The target is a SET domain-containing protein from Paracoccaceae.

Target sequence: MLLVKHYVAPSPIHGLGLFLVEPVKAGQIVWKYEPTFDTEIPEALLHYLLDPYAEAVRENAEYLSARGVFRLGNDGDIFMNHSDQPTLVDLGEEMRAVRDLGSGEELTCDYRMVNVLGFDPSDCPTSSVARK

Starting minibinder: EEDEEKISERSEYALEELKQIVELKKKRGGGPFSDRDRRKIRAYKISFELKFPDFENFEEMKKLFKELLSR

A model of the two together, with the target as the first chain:
């Protein structure tokens, strides 16, 4: 669950992105797992989904390998883009600002640290330059 | 008690963000989001349906996701 005012808008990174409304300080908690808001999906449940939805979950969810579950949010956090130099550090149950962040900065994380299984490094900035 | 009341409040909060994203689509002329964004929206739909199975919110959420995924 995002704990800060945010908005979804077109991103210079890829498609839609997640953006900060008000400034935050370095080390401030920006996102925290909230069991009454965020969803955990057991890996076994995916075979009961239609293929486009099961594939979407595998591609975009955080995967908790020790428990065999996917995690997804229910706010704009789903549109948080990857960056090799992210604005948020993933600490498992929370994400914190890596530095002071200003109004209108894009919130990003490292999908490898979050463990987004569908992350394709070829979709990084070089692929967006080549196609647009 | 009180997890049910929290879930109800959070389903309303979640609904408001979905409405804001639908408004973004309208501001862009109502055309489809990218294939990448639509894949994220499909995952989002499953997440919502599992977390917020309330019948009233479920019907409205399904309508909003249908709009978000439309061409």
């Amino acid at each position: 669950m995002l704990l800060v005012k945010h908005y979804v808008a077109p991103s210079p990174i890829h498609g839609l992105g997640l953006f900060l409304v008000e400034p935050v300080k370095a080390g401030q908690i920006v996102w925290k797992y909230e069991p009454t808001f965020d969803t955990e999906i057991p890996e076994a449940l995916l075979h009961y989904l239609l293929d486009p939805y099961a594939e979407a979950v595998r591609e975009n969810a955080e995967y908790l390998s020790a428990r065999g579950v996917f995690r997804l949010g229910n706010d704009g956090d789903i549109f948080m883009n990857h960056s090799d130099q992210p604005t948020l550090v993933d600490l498992g149950e929370e994400m914190r600002a890596v530095r002071d962040l200003g109004s209108g900065e894009e919130l990003t994380c490292d999908y490898r640290m979050v463990n987004v299984l569908g992350f394709d490094p070829s979709d990084c900035p070089t692929s967006s330059v080549a196609r647009k | 008690e009180e997890d049910e009341e929290k879930i109800s409040e959070r389903s309303e909060y979640a609904l408001e963000e979905l409405k804001q994203i639908v408004e973004l689509k309208k501001k862009r002329g109502g055309g489809p989001f990218s294939d990448r964004d639509r894949r994220k929206i499909r995952a989002y739909k499953i997440s919502f349906e599992l977390k917020f199975p309330d019948f009233e919110n479920f019907e409205e959420m399904k309508k909003l996701f249908k709009e978000l995924l439309s061409r």

All structures and binding effects here are computed predictions that would need confirming by experiment.

Q: Binder E2 has no stable target contact, while R10, in the first helix, rests against target M1, T36 and F37. What do E2->I and R10->N do?

A: Predicted affinity increases, and this design becomes the current lead. I2 reaches target E34, and N10 keeps M1 and F37 while hydrogen bonding to the backbone of target L2. Either new contact could account for the gain.

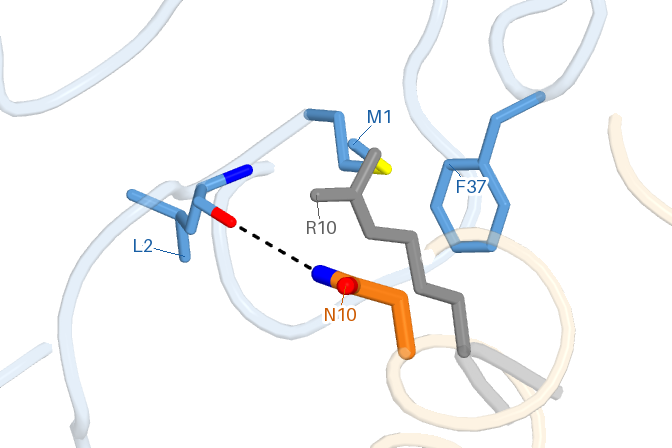
R10->N near target M1, L2 and F37, with the old binder overlaid on the new pose (old side chain gray, new orange, target blue). Each close-up shows one of several predicted models, with close polar atoms joined by dashes; the text follows the consensus of the predictions, so the two can differ.

Q: In the binder's second helix, K40 touches target F79 and hydrogen bonds to N81, K45 grazes target Y53, and the backbone of F48 bonds to target N74. How do K40->H, K45->V and F48->Y fare?

A: They are predicted to be severely damaging. No reliable bound arrangement emerges, so there are no new contacts to read. Histidine may lack the reach of lysine, but any of the substitutions could be responsible.

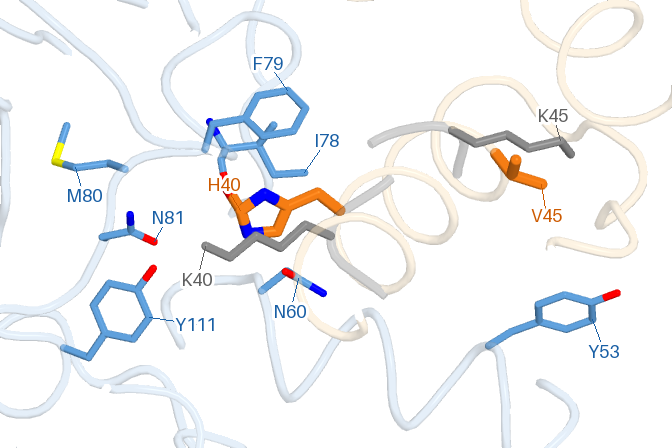
K40->H and K45->V, with target Y53, F79 and N81.

Q: Binder I41 leans on target F79, and Y44 lies against target N74, D75, I78 and F79, also bonding to the N74 backbone. What follows from I41->L and Y44->P?

A: The modelled interface deteriorates sharply. L41 still meets target F79, but P44 retains only I78. Proline lacks the backbone hydrogen that a helix relies on, so it may distort the second helix, although its effect cannot be separated from the leucine's.

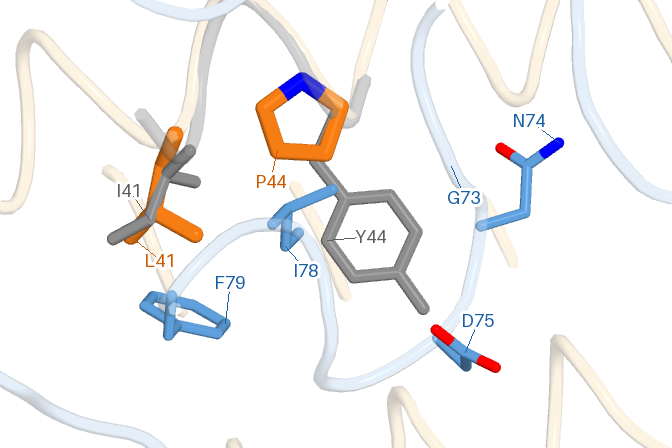
Y44->P and I41->L beside target N74, D75, I78 and F79.

Q: Binder R28 brushes target P10, Y44 covers target N74, D75, I78 and F79, and L50 contacts the target's I41 and L45. What about R28->M, Y44->E and L50->I?

A: The modelled interface improves, and all three substitutions join I2 and N10 in the current lead. M28 settles against target P10, E44 hydrogen bonds to the backbone of target G76, and I50 touches target T39 and I41. Binder N10 also trades its bond with target L2 for bonds to T36.

Methionine plausibly suits the nonpolar proline ring, and glutamate can accept a bond from a backbone amide, but neither can be credited alone. An aromatic ring at binder position 44 appears dispensable, at least in this combination.

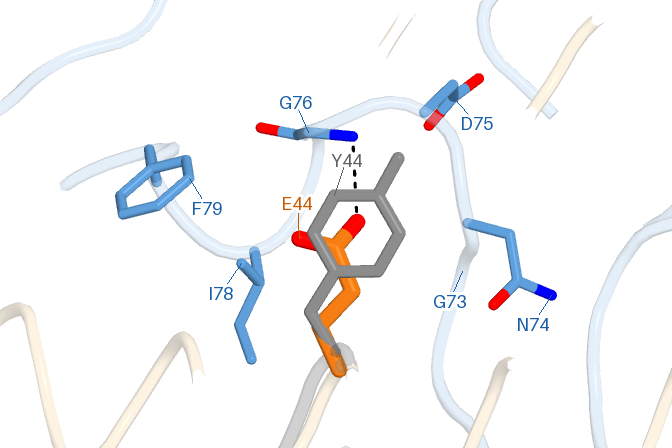
Y44->E among target N74, D75, G76, I78 and F79.

Q: Binder L24 contacts target V8, A9 and L16, and M28 meets target P10. Binder S47 sits against target L72 and hydrogen bonds to T39, G73 and N74. Where do L24->F, M28->D and S47->K take the design?

A: Predicted affinity decreases steeply, and the binder cannot be placed with confidence. A long lysine probably cannot fit where serine makes its close polar contacts. The bulkier F24 and charged D28 may add to the trouble.

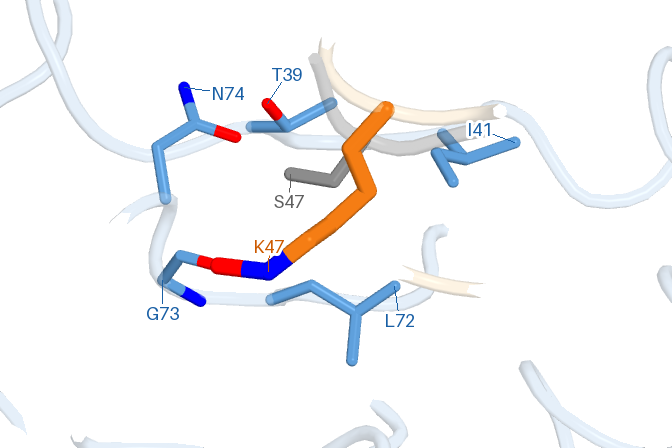
S47->K with target T39, L72, G73 and N74.

Q: Binder F33 touches target L16, R36 touches target H14, and F52 touches target N74. What happens with F33->M, R36->H and F52->I?

A: This round is predicted to impair binding. H36 stays against target H14, but M33 only skims L16 and I52 has no lasting contact. The binder's loops may need the broad phenylalanine rings to pack well here.

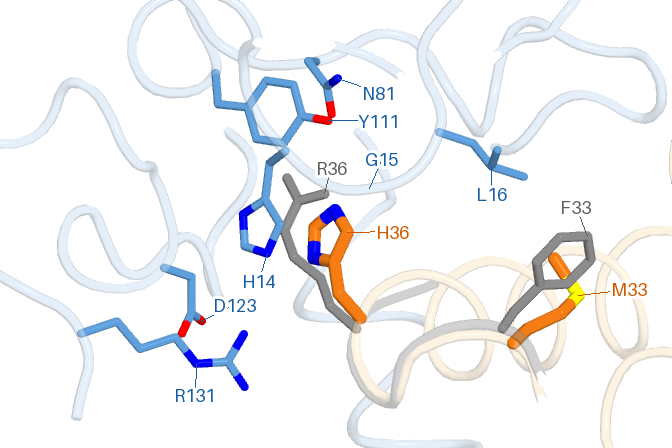
R36->H and F33->M near target H14, G15 and L16.

Q: Binder K51 hydrogen bonds to the backbone of target P35 and D38 and lies along F37 and T39, while F52 meets target N74. What is the effect of K51->E and F52->R?

A: Predicted affinity decreases. E51 touches target T39 and E40, while R52 bonds to the backbone of target P35, T36 and D38. Glutamate cannot donate to backbone carbonyls as lysine does, and it may be repelled by target E40. The arginine's new bonds apparently do not compensate.

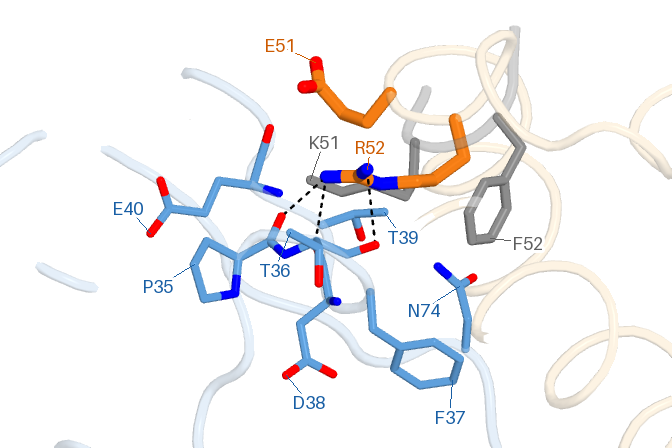
K51->E and F52->R alongside target P35 through E40 and N74.

Q: Binder I7 contacts target T36, A14 nestles against target F37 and N74, and E44 bonds to the target G76 backbone. How does the design respond to I7->Q, A14->T and E44->T?

A: The modelled interface deteriorates. T14 gains a bond to the target N74 backbone but loses F37, Q7 only grazes T36, and T44 lightly touches N74 and I78. Threonine may be too short to reach target G76, and looser packing by the first helix could also contribute.

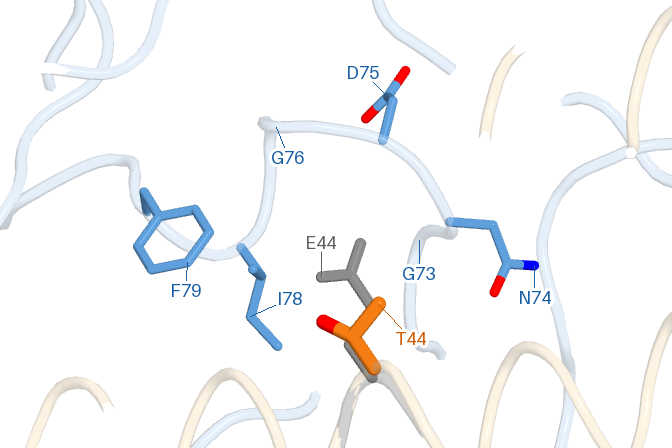
E44->T near target N74, G76 and I78.

Q: Binder D37 touches target L16 and hydrogen bonds to its backbone, and R39 forms a salt bridge with target E59. What comes of D37->R and R39->K?

A: The pair is predicted to impair binding greatly, leaving no trustworthy model of the complex. Lysine preserves the positive charge at position 39, so suspicion falls more on R37, which replaces a compact hydrogen bond acceptor with a long donor.

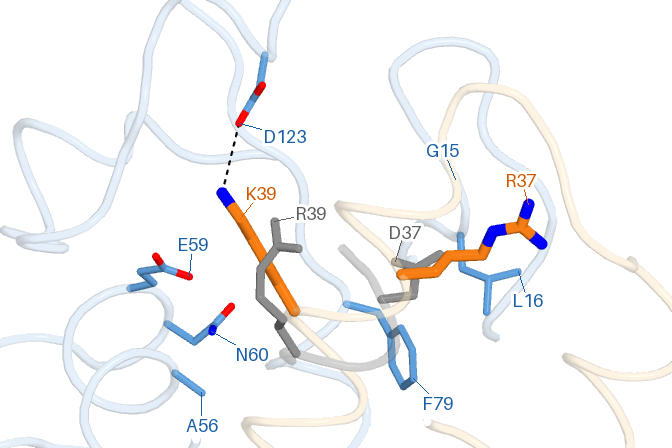
R39->K and D37->R, with target G15, L16 and E59.

Q: Binder N10 bonds to target T36 and touches F37, while A43 tucks against target A56, V57 and L72. What do N10->V and A43->L bring?

A: There is a large decrease in predicted affinity. V10 keeps target F37 but loses the T36 bonds, and L43 adds target I78 to its neighbors. Nearby, binder R42 loses target P52 and binder I46 loses target L49, suggesting that leucine wedges the helix outward. The missing hydrogen bonds may matter too.

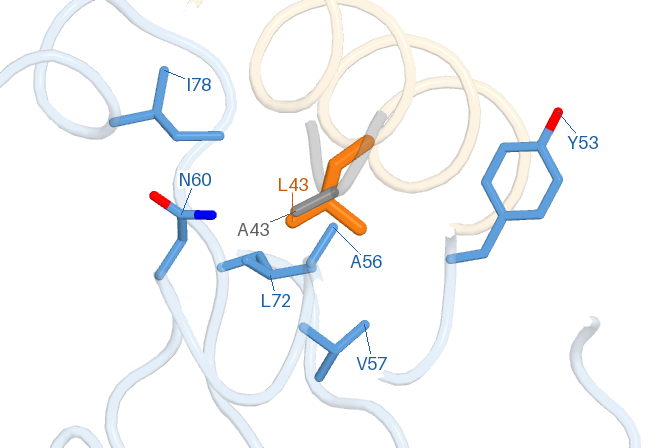
A43->L among target A56, V57, L72 and I78.

Q: With binder D37 bonded to the target L16 backbone and binder F52 against target N74, how do D37->F and F52->I play out?

A: They are predicted to be highly damaging, and the binder's placement becomes uncertain. F52->I appeared earlier in a milder setback, which points toward F37, whose ring cannot reproduce the aspartate's hydrogen bond.

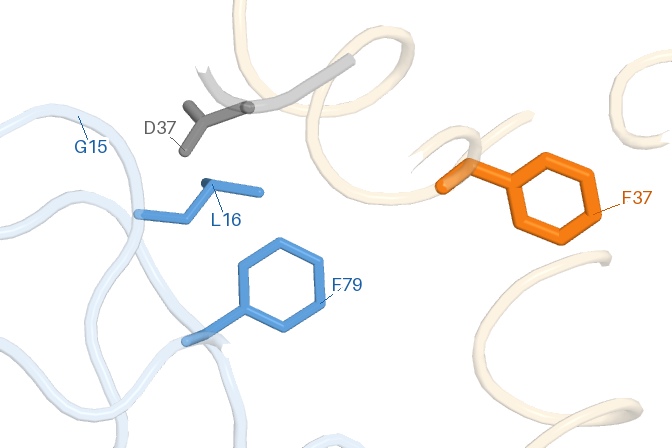
D37->F near target G15, L16 and F79, with the variant overlaid on the earlier design's pose.

Q: Binder I41 rests on target F79, and binder K51 bonds to the backbone of target P35 and D38. What if they change through I41->S and K51->Q?

A: Predicted affinity decreases drastically, with no dependable bound structure to inspect. Serine offers little nonpolar surface to target F79, and the shorter, neutral glutamine may serve the backbone carbonyls less well than lysine.

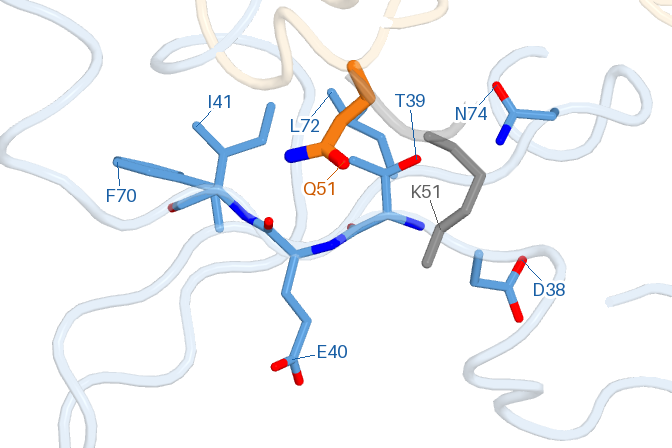
K51->Q near target D38, T39 and E40, with the variant superimposed on the earlier design's pose.

Q: Binder Y13 lies against target M1 and F37, and binder F52 against target N74. What is the result of Y13->H with F52->I?

A: The combination is predicted to be damaging. H13 keeps the tyrosine's partners, whereas I52 again makes no stable contact. Losing the ring at position 52 is a plausible cause, though the smaller, more polar histidine may share the blame.

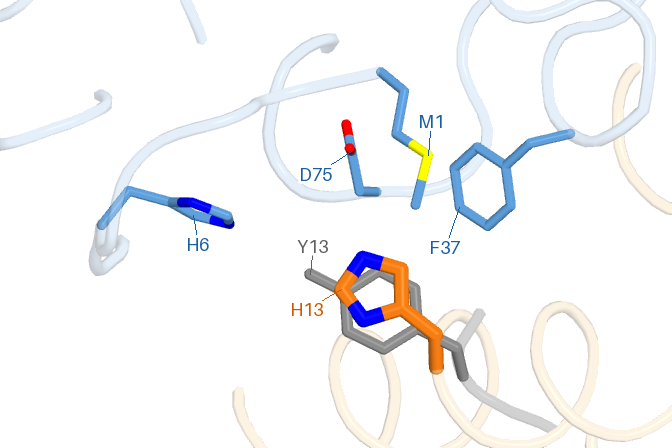
Y13->H with target M1, H6, F37 and D75.

Q: Binder I21 contacts target V8, the F48 backbone bonds to target N74, and L69, in the third helix, skims target Y53. How do I21->A, F48->A and L69->D compare with the current lead?

A: The modelled interface deteriorates markedly. A48 keeps the backbone bond and D69 still skims Y53, but A21 loses V8 and only brushes target L16 and F79. Binder K6 and N10 also lose target T36. Removing large nonpolar side chains may loosen the binder's own helical bundle as well as its grip on V8.

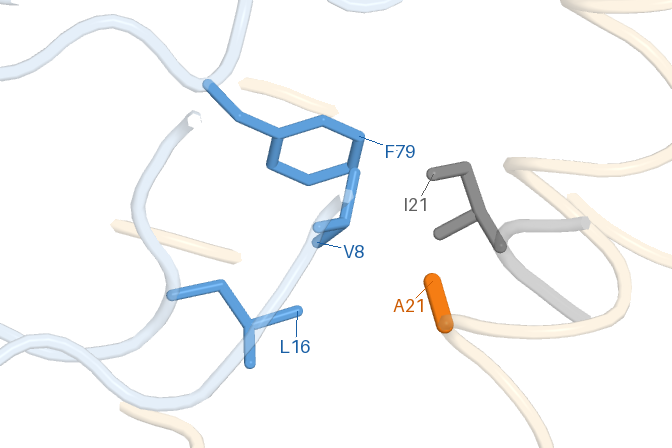
I21->A beside target V8, L16 and F79.

Q: Binder M28 meets target P10, D37 bonds to the target L16 backbone, and F52 meets target N74. What happens under M28->L, D37->A and F52->M?

A: Binding is predicted to be severely impaired, and no convincing complex forms. Positions 28 and 52 stay nonpolar, making A37 the likeliest cause. Alanine is small, so a missing hydrogen bond would explain the rounds involving position 37 better than crowding would.

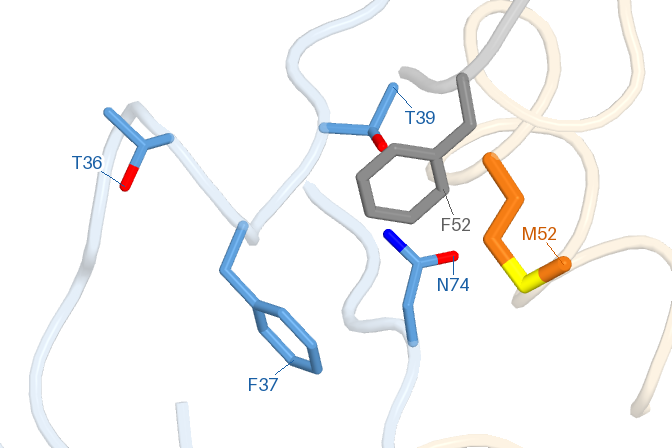
F52->M near target T36, F37, T39 and N74, with the variant placed on the earlier design's pose.

Q: Binder Y13 touches target M1 and F37, I41 touches target F79, and E44 bonds to the target G76 backbone. What do Y13->Q, I41->N and E44->K yield?

A: Predicted affinity decreases greatly, and the bound position is too uncertain to assign contacts. The likely costs are poorer nonpolar packing at positions 13 and 41 and a lysine that cannot accept the glutamate's hydrogen bond.

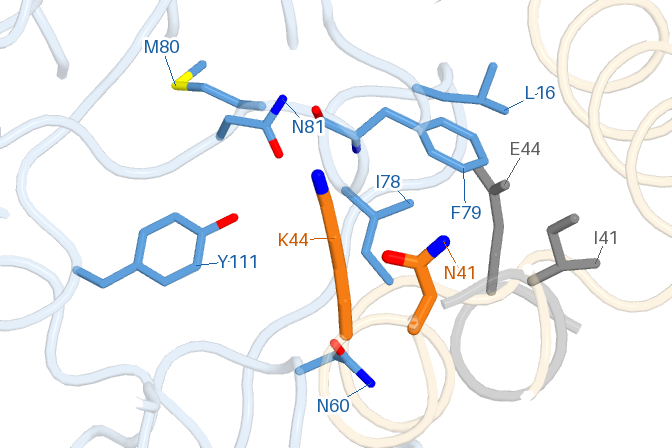
E44->K and I41->N near target I78, F79 and N81, with the variant overlaid on the earlier design's pose.

The best design overall comes from the fourth round and carries E2->I, R10->N, R28->M, Y44->E and L50->I. Its predicted affinity increases over the starting design's, and its interface is modelled with confidence.

Final sequence: EIDEEKISENSEYALEELKQIVELKKKMGGGPFSDRDRRKIRAEKISFEIKFPDFENFEEMKKLFKELLSR

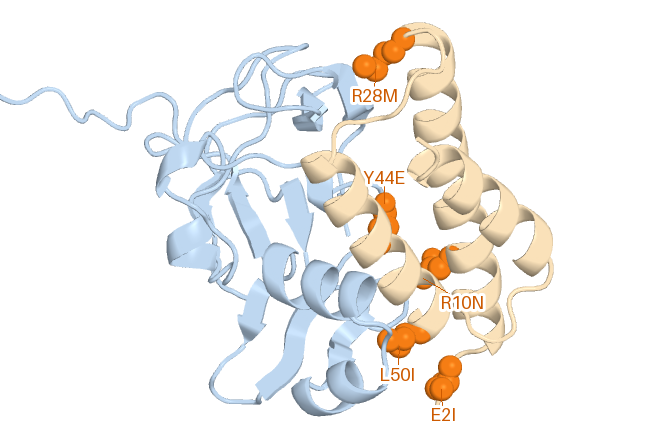
The whole final complex, with the target pale blue, the binder pale orange and the side chains that differ from the start as orange spheres.

The predictions favor a binder whose second helix meets the target's exposed backbone with well-matched polar groups. That means acceptors at binder D37 and E44 for target L16 and G76, a small hydroxyl at S47 near target T39, G73 and N74, and a long, positive donor at K51 for target P35 and D38. In the first helix, binder N10 adds hydrogen bonds to target T36.

Around these, the favored side chains are nonpolar and sized to fit: binder I21 and L24 at target V8, M28 at target P10, I41 at target F79, I50 at target T39 and I41, and a small A43 against target A56, V57 and L72. Aromatic rings appear useful at binder positions 13, 33 and 52.

Because substitutions always come in groups, each preference is an inference. Together, the predictions argue against replacing binder D37, enlarging A43 or S47, reversing the charge of E44 or K51, making I41 polar, stripping away large nonpolar side chains, or putting proline in the second helix.